# Reading an antibody interface with an Aphanomyces ACB domain

The starting design is an antibody Fv set against a largely helical site on an ACB domain-containing protein from Aphanomyces. No binding was measured: all structures and outcomes here are computed predictions.

Target sequence: MPPLEKDAFEEVVASHLSGWTPATTPSNADKLKLYALFKQGTVGDNKSSRPGVFDVAGRAKWDAWASKKGLTKQAAQEAYVAEIARQKSVYKSKL

Starting design: VH: EVKLVESGGGLVKPGGSLKLSCAASGFTSSAYISSWVRQTADKRLEWVASILSSGIINYSGSVKGRFTISRDIARNILYLQMSSLRSEDTAMYYCARTRVVSGGESYWGQGTLVTVSA VL: DVVVTQTPLSLPVSLGDQASISCRSSQSLLNIYDINLLEWYLQKPGQSPKLLIYKASNRASGVPDRFSGSGSGTDFTLKISRVEAEDLGVYYCFQSLHLPWTFGGGTKLEIK

Folding the sequences together gives this model.
Amino acid sequence: MPPLEKDAFEEVVASHLSGWTPATTPSNADKLKLYALFKQGTVGDNKSSRPGVFDVAGRAKWDAWASKKGLTKQAAQEAYVAEIARQKSVYKSKL
Amino acid sequence: EVKLVESGGGLVKPGGSLKLSCAASGFTSSAYISSWVRQTADKRLEWVASILSSGIINYSGSVKGRFTISRDIARNILYLQMSSLRSEDTAMYYCARTRVVSGGESYWGQGTLVTVSA
Amino acid sequence: DVVVTQTPLSLPVSLGDQASISCRSSQSLLNIYDINLLEWYLQKPGQSPKLLIYKASNRASGVPDRFSGSGSGTDFTLKISRVEAEDLGVYYCFQSLHLPWTFGGGTKLEIK
Repeated sequence: MPPLEKDAFEEVVASHLSGWTPATTPSNADKLKLYALFKQGTVGDNKSSRPGVFDVAGRAKWDAWASKKGLTKQAAQEAYVAEIARQKSVYKSKL
Repeated sequence: EVKLVESGGGLVKPGGSLKLSCAASGFTSSAYISSWVRQTADKRLEWVASILSSGIINYSGSVKGRFTISRDIARNILYLQMSSLRSEDTAMYYCARTRVVSGGESYWGQGTLVTVSA
Repeated sequence: DVVVTQTPLSLPVSLGDQASISCRSSQSLLNIYDINLLEWYLQKPGQSPKLLIYKASNRASGVPDRFSGSGSGTDFTLKISRVEAEDLGVYYCFQSLHLPWTFGGGTKLEIK
């Protein structure tokens, strides 16, 4: 059995951003999970300054990314690919 | 170490066909977006087509329906079958492998010249 | 199609000068993850394009730190802090967010 393709992240990002429209709106928590895994998988641990208290959305994104501290870029990328597949199953696709 | 080599360019009449090849060597990962990009004599660059490692394909509007991107995974070769060629398809054709979201990699060959002239 | 406009078309410099090249996109290049999918390439005479900057501000491996990219959304800048002879050639920006993917028209960096 050939080894599974380990570097699916780039292709999933390209196809997801260009093509998937959920049939129902994903929850904010699920959107933040994708955001966090994407940032951890592309940048690594969050070393940026936390946004000011009036930037509620920015703080939510920052906190979600920070919660992934310690995941390697590869592990976060694999988790992102799995999470996209889970969300496509839960939220389906608009044709 | 990594190398991309295009071939198959040449002189062809309008309405003709050519098949371009791009041989890849030295790559240790298959997780790249493979693309054809062309450069006209005025030095403008135009993205032509891409194929993802998953097999998802996209074409520019200028070539859709006339060009087919394909690959031989085992031999590590990317192809561009060009049909119904026009004078505006005259260009240097580059193949490229890119991974610019998860990393900062973009590899290009030296190009193969396609001239479409009566 | 997303239009990416580079200015200037030609940029004459003296060696050691700072150079600045602008790239403006007709649509935002910021994706839903707050990543700008904007690249800068240099094509030296007789060569294929080579990646300098990806995701607007990240230097590719082996690119000297005198190259810096900045900007977000629709407006982007490439700066060269001290131009050297090997920096001469044509610079292109490229967007890879919106299909079809598009290049800027190029900026020729040349000696005064």

Numbering is sequential along each chain. Binder residues are marked HC (heavy chain) or LC (light chain), and unmarked residues belong to the target.

The heavy chain covers loop residue D7 and the helix that follows. CDR-H1 meets D7 and E10, CDR-H2 meets E11, A14 and S15, and CDR-H3 gathers around E10, with HC R99 forming a salt bridge to D7. In CDR-L1, LC Y33 lies among H16, L34, Y35, F38 and Y80, while LC D34 pairs with K61.

Each variant is compared with the parent sequence, the best design up to that point.

## 1. HC S53->Y and HC R99->N

HC S53 hydrogen-bonds to E11, and HC R99 pairs with D7 and leans on E10. Would these mutations strengthen the grip?

Result: No, the predicted grip weakens, and no reliable pose emerges. Tyrosine may crowd E11, and asparagine cannot supply a salt bridge; either could be responsible.

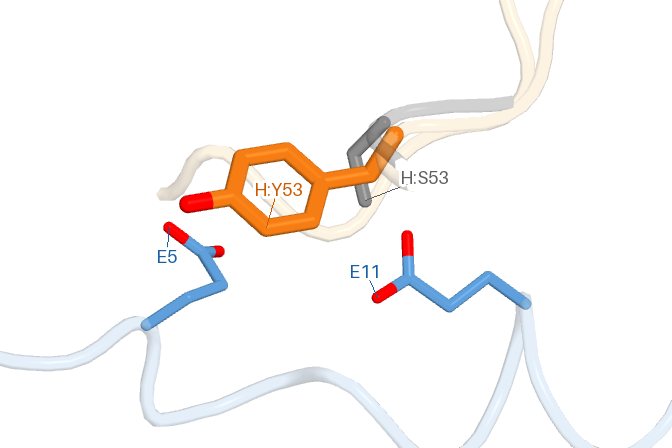
HC S53->Y near E5 and E11, with the old side chain gray, the new one orange and target residues blue. The close-ups each come from a single predicted structure, whose polar contacts are dashed; only those that persist from model to model count as bonds in the text.

## 2. HC A31->N and HC S102->N

HC A31 rests against D7, while HC S102 touches F9 and hydrogen-bonds to E10. Does binding drop in this variant?

Result: Yes, predicted binding drops, and the binder's placement becomes uncertain. Asparagine may fit poorly at either site, but the contacts cannot say which.

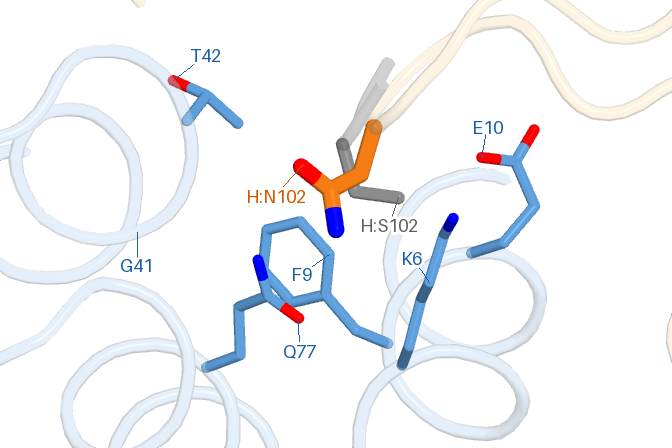
HC S102->N with F9, E10 and Q77.

## 3. HC S30->N and LC S96->G

Neither serine makes steady contact with the target. How would you describe the impact of replacing them?

Result: Positive, by the prediction, and both mutations are carried forward. HC N30 only grazes D7, and LC G96 makes no steady contact. LC Y33 gains L17, but hydrogen bonds from HC S53 to E11 and from the HC V100 and V101 backbone to E10 disappear. The contacts do not explain the gain.

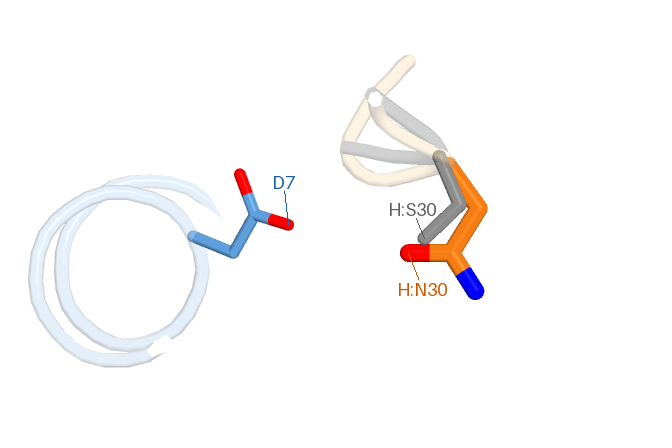
HC S30->N beside D7.

## 4. HC S53->A and LC I35->L

HC S53 now only brushes E11, and LC I35 lies against F38. What binding outcome do you expect?

Result: Predicted binding is essentially unchanged, so the parent sequence stays. HC A53 sits against E11, and LC L35 keeps the F38 contact. Both mutations roughly preserve size, which probably explains the tolerance.

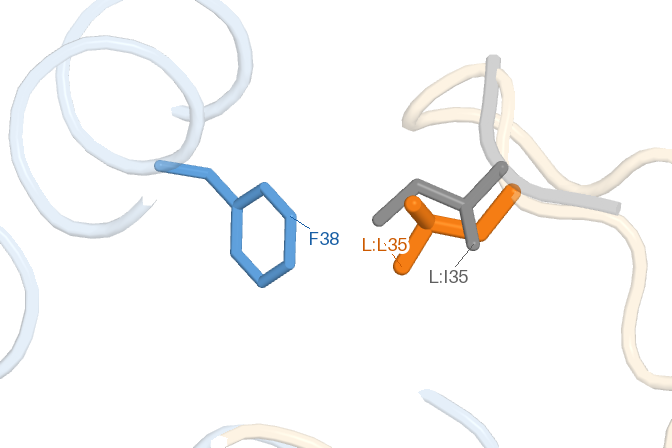
LC I35->L beside F38.

## 5. HC S53->V and LC D34->T

HC S53 lightly touches E11. LC D34 hydrogen-bonds to Y35 and forms a salt bridge with K61. What consequence do these mutations have?

Result: Modelled binding becomes much weaker, with no dependable pose. Threonine removes the charge facing K61, and branched valine may be awkward beside E11. Their effects cannot be separated.

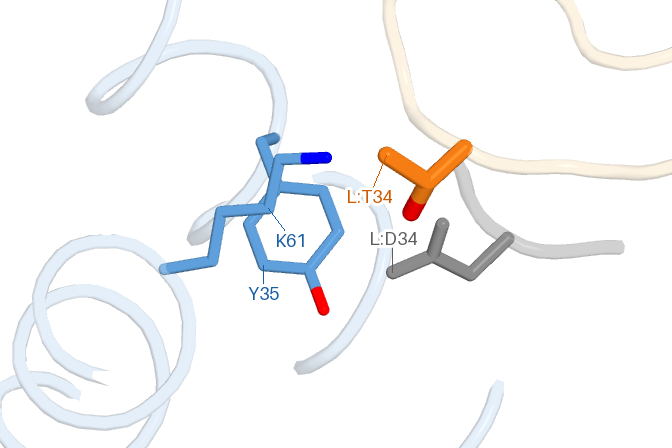
LC D34->T with Y35 and K61.

## 6. HC V101->P and LC I35->Q

HC V101 contacts V13 and F38, and LC I35 also meets F38. Would this pair tighten the grip?

Result: No, the predicted grip is far weaker, and the complex is not placed with confidence. Proline constrains the loop and removes a backbone NH, while glutamine brings a polar group to an aromatic surface. Either could disrupt this hydrophobic patch.

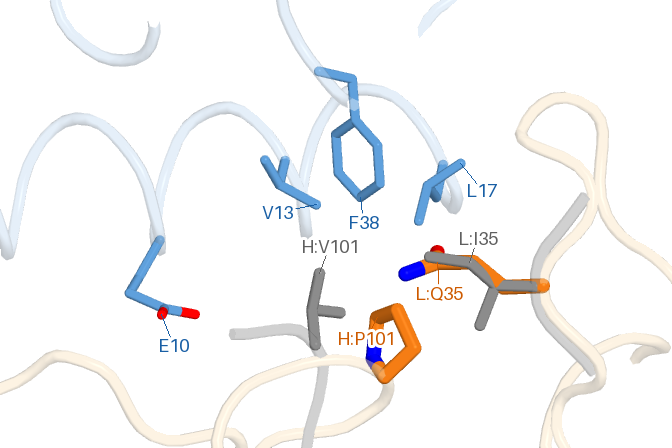
HC V101->P and LC I35->Q with E10, V13, L17 and F38.

## 7. HC S29->G and HC S102->G

HC S29 hydrogen-bonds to D7, and HC S102 to E10. Does binding fall with two glycines?

Result: Yes, predicted binding falls sharply, and no trustworthy pose remains. Both hydroxyls are gone, and glycine may also loosen the loops facing these acidic residues.

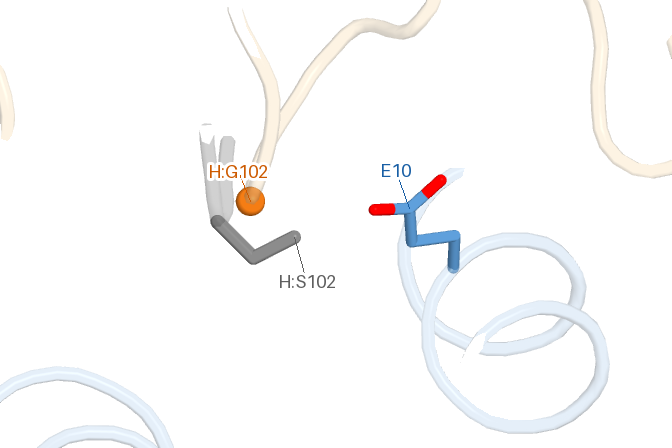
HC S102->G beside E10.

## 8. HC S102->Q and LC L99->H

HC S102 hydrogen-bonds to E10, whereas LC L99 has no steady contact. How would you describe the impact?

Result: Positive in the model, and both mutations join the parent sequence. HC Q102 bonds to E10 through its backbone, touches F9 and hydrogen-bonds to Q77. HC V101 also gains F9, and LC H99 skims S18. Glutamine's reach may help, although neither mutation is tested alone.

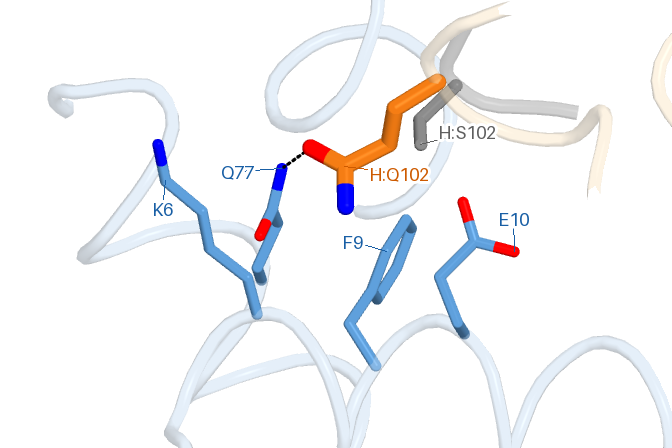
HC S102->Q with K6, F9, E10 and Q77.

## 9. HC A31->R and HC Q102->A

HC A31 rests on D7, and HC Q102 contacts F9, E10 and Q77. How would you characterise the outcome?

Result: Computed binding is about the same, and neither mutation is kept. HC R31 touches D7 and A8 and forms a salt bridge with E11, to which HC S53 also regains hydrogen bonds. HC A102 retains only F9. Gains and losses may cancel, or these side chains may matter little.

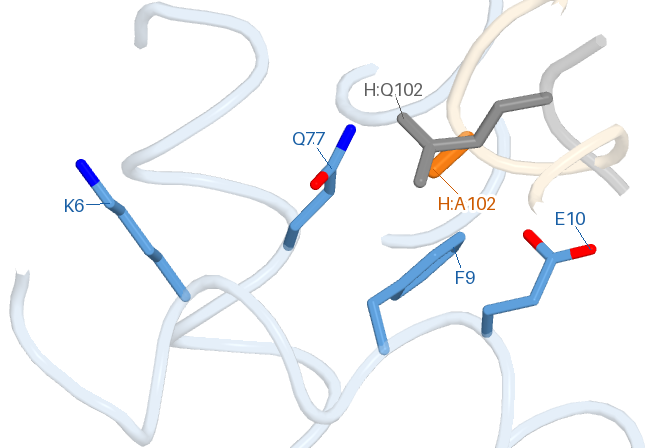
HC Q102->A with K6, F9, E10 and Q77.

## 10. HC N58->H and HC T98->S

HC N58 just reaches S18, and HC T98 has no steady contact. What do these mutations do to binding?

Result: Predicted binding becomes stronger, and both are carried forward. HC H58 settles against S18, while HC S98 stays off the target. HC V100 gains a backbone bond to E10 and contact with A14, and HC A31 reaches E10, though HC Q102 loses F9 and Q77. A subtle reseating of CDR-H3 could be responsible.

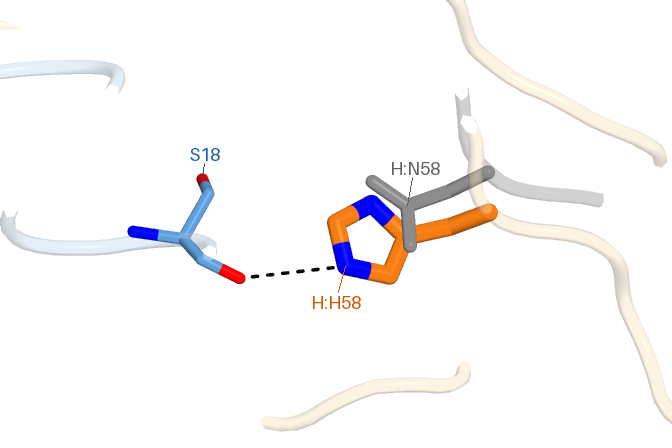
HC N58->H beside S18.

## 11. HC S53->D and HC I56->T

In the parent sequence, HC S53 again hydrogen-bonds to E11, and HC I56 lies against S15. Would these mutations strengthen the grip?

Result: No, the modelled grip weakens greatly. HC D53 puts a negative charge close to E11, and HC T56 only grazes S15 and G19. Repulsion and looser packing probably both contribute.

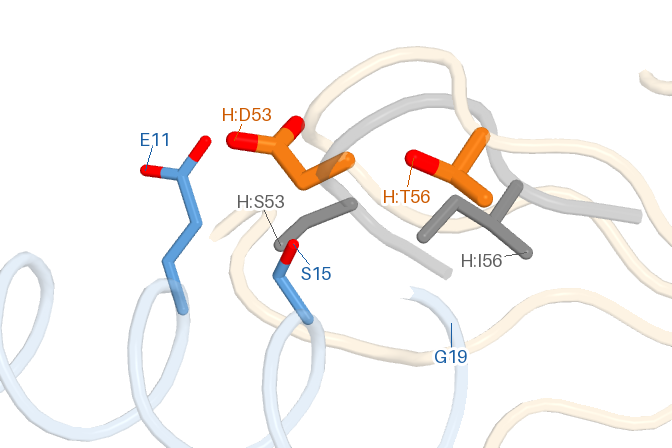
HC S53->D and HC I56->T with E11, S15 and G19.

## 12. HC S53->T and HC R99->I

HC S53 bonds to E11, while HC R99 pairs with D7 and touches E10. Does binding drop?

Result: Yes, the predicted drop is large. HC T53 keeps the E11 bond and HC I99 still touches E10, but the D7 salt bridge is gone. HC I56 also loses S15, and HC V100 loses A14. The missing charge is a plausible cause, though threonine's extra methyl may share the blame.

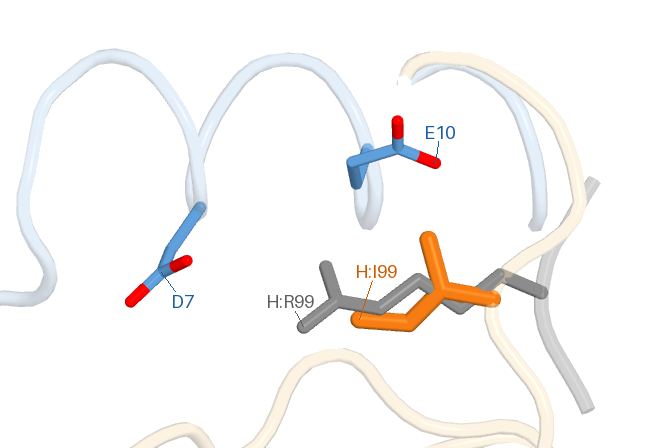
HC R99->I with D7 and E10.

## 13. LC Y33->W and LC D34->F

LC Y33 hydrogen-bonds to H16 and Y80 and nestles against Y35 and F38. LC D34 bonds to Y35 and K61. How would you describe the impact?

Result: Strongly negative in the prediction, with no convincing pose. The larger rings lack the tyrosine hydroxyl and aspartate charge, so lost polar contacts and crowding are both plausible.

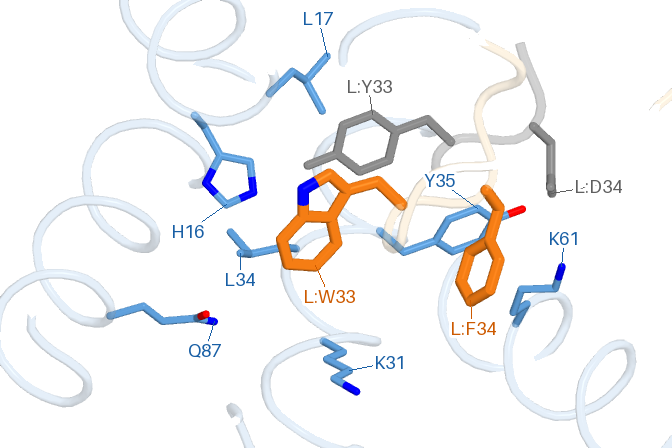
LC Y33->W and LC D34->F with H16, L17, L34, Y35 and K61.

## 14. HC H58->N and LC I35->F

HC H58 touches S18, and LC I35 touches F38. What outcome do you expect?

Result: Predicted binding is roughly unchanged, and the parent sequence stays. HC N58 loses S18, while LC F35 keeps F38. HC S54 gains a hydrogen bond to S15, and LC N31 touches L17. As with leucine, F38 seems to accept another hydrophobic partner.

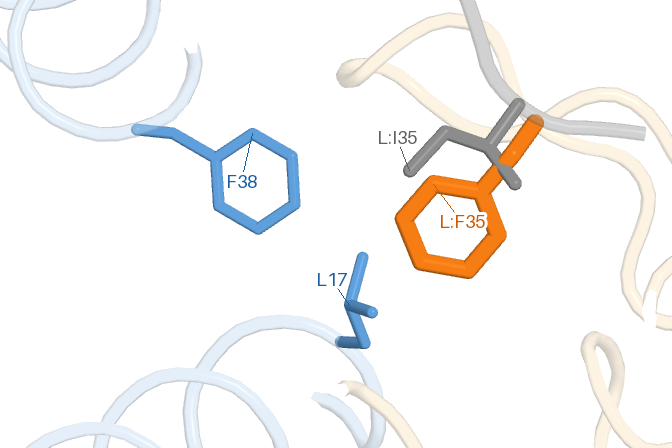
LC I35->F with L17 and F38.

## 15. HC A31->M and HC S53->N

HC A31 contacts D7 and E10, and HC S53 bonds to E11. What consequence follows for binding?

Result: Computed binding becomes far weaker. HC M31 touches D7 and E11, but HC N53 makes only faint contact with E11. HC V101 and Q102 lose their backbone bonds to E10, although HC R99 gains a salt bridge there. Since bulky arginine is tolerated at HC position 31, the asparagine is the likelier culprit.

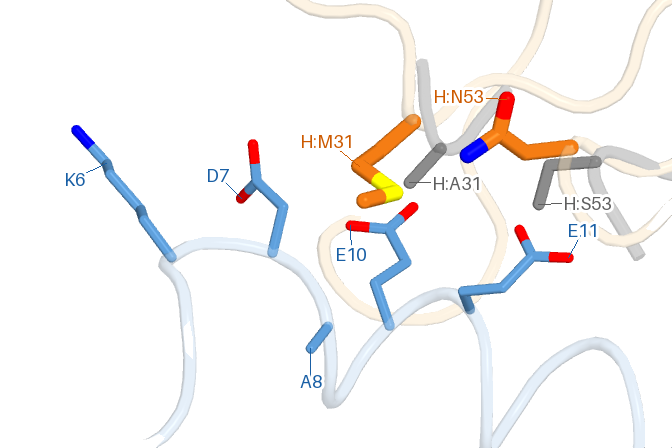
HC A31->M and HC S53->N with D7, E10 and E11.

## 16. HC H58->N and HC Q102->K

HC H58 touches S18, and the backbone of HC Q102 bonds to E10. Would these mutations strengthen the grip?

Result: No, predicted binding stays about level, and neither is kept. HC K102 preserves the backbone bond without adding a steady salt bridge. HC N58 again loses S18 at little apparent cost, suggesting that HC T98->S may have mattered more in variant 10.

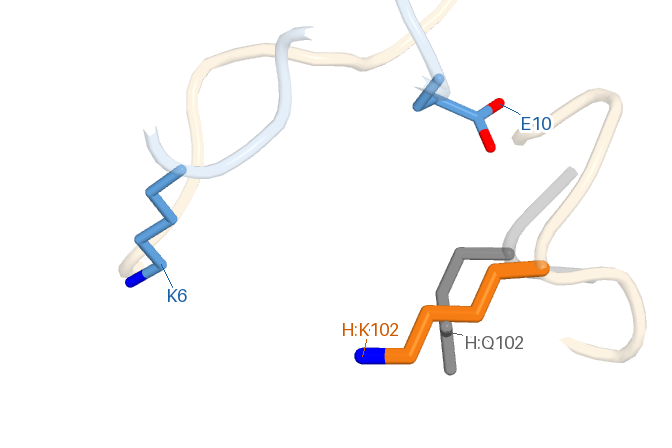
HC Q102->K with K6 and E10.

## 17. LC I32->E and LC L97->N

LC I32 lies against L17, and LC L97 has no steady contact. Does binding drop?

Result: No, predicted binding climbs, and both mutations are carried forward. LC E32 keeps the L17 contact and hydrogen-bonds to H16, a bond that LC Y33 gives up. LC N97 stays off the target. Glutamate may suit this spot by pairing a nonpolar stem with a polar tip, but its contribution is not isolated.

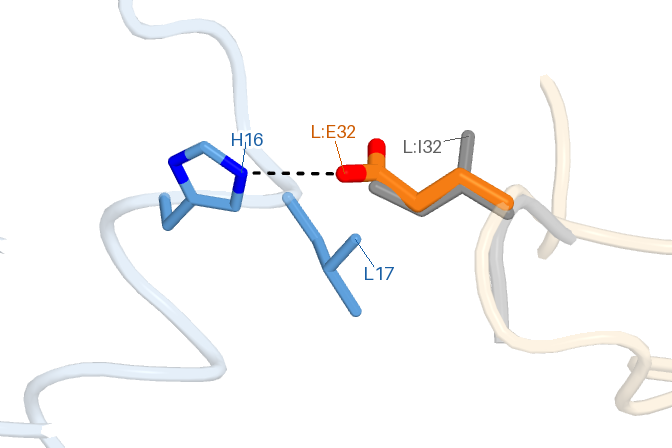
LC I32->E with H16 and L17.

## 18. HC T28->S and HC S53->T

HC T28 has no steady contact, and HC S53 sits against E11. How would you describe the impact?

Result: Strongly negative in the model, so the parent sequence stays. HC S28 remains off the target, and HC T53 hardly reaches E11. HC I56 shifts from S15 to G19, and HC L52 picks up S18. The added methyl may displace CDR-H2, echoing the loss of S15 in variant 12.

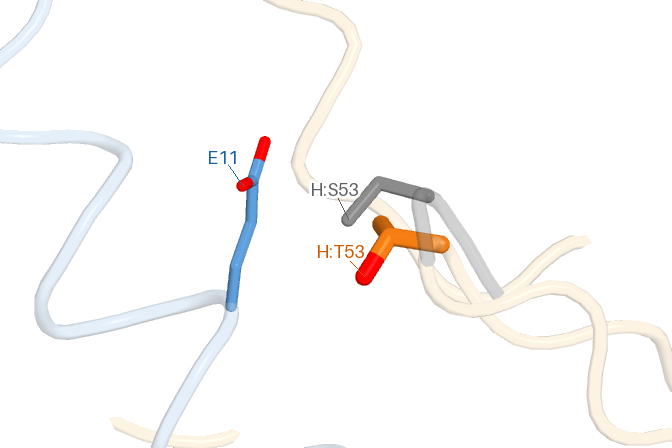
HC S53->T beside E11.

## The best design

Variant 17 is the best overall, with a confidently modelled interface and far better predicted binding than the start. It carries HC S30->N, N58->H, T98->S and S102->Q, plus LC I32->E, S96->G, L97->N and L99->H.

Final design: VH: EVKLVESGGGLVKPGGSLKLSCAASGFTSNAYISSWVRQTADKRLEWVASILSSGIIHYSGSVKGRFTISRDIARNILYLQMSSLRSEDTAMYYCARSRVVQGGESYWGQGTLVTVSA VL: DVVVTQTPLSLPVSLGDQASISCRSSQSLLNEYDINLLEWYLQKPGQSPKLLIYKASNRASGVPDRFSGSGSGTDFTLKISRVEAEDLGVYYCFQGNHHPWTFGGGTKLEIK

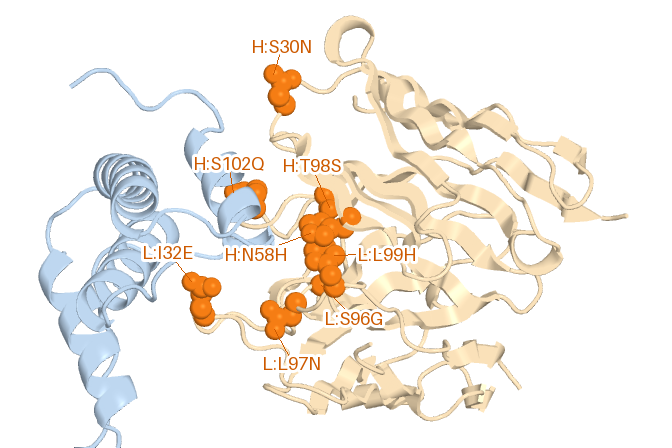
The final complex, with the target pale blue, the binder pale orange and side chains that differ from the start as orange spheres.

## What this target wants

Because the mutations come in pairs, preferences at single positions are inferences.

Along the acidic stretch, the predictions favor a positive HC R99 and a hydrogen-bonding HC S29 facing D7, with the backbone of HC V100, V101 and Q102 engaging E10. HC position 102 accepts glutamine, lysine or alanine, while variants with glycine or asparagine fare worse. Beside E11, HC position 53 appears to need serine or alanine: every variant with something larger there loses ground.

On the neighbouring surface, the predictions favor hydrophobic HC V101 against F9 and V13, HC I56 against S15, and isoleucine, leucine or phenylalanine at LC position 35 against F38. They also favor LC Y33 among Y35, F38 and Y80, a negative LC D34 facing K61, and LC E32 beside H16.

The changes to avoid are bulk or negative charge at HC position 53, loss of either salt bridge, glycine or proline at the heavy-chain contact sites tested, and larger rings at LC positions 33 and 34. Every predicted gain leaves the central contact residues in place and includes a mutation at a position with no steady target contact.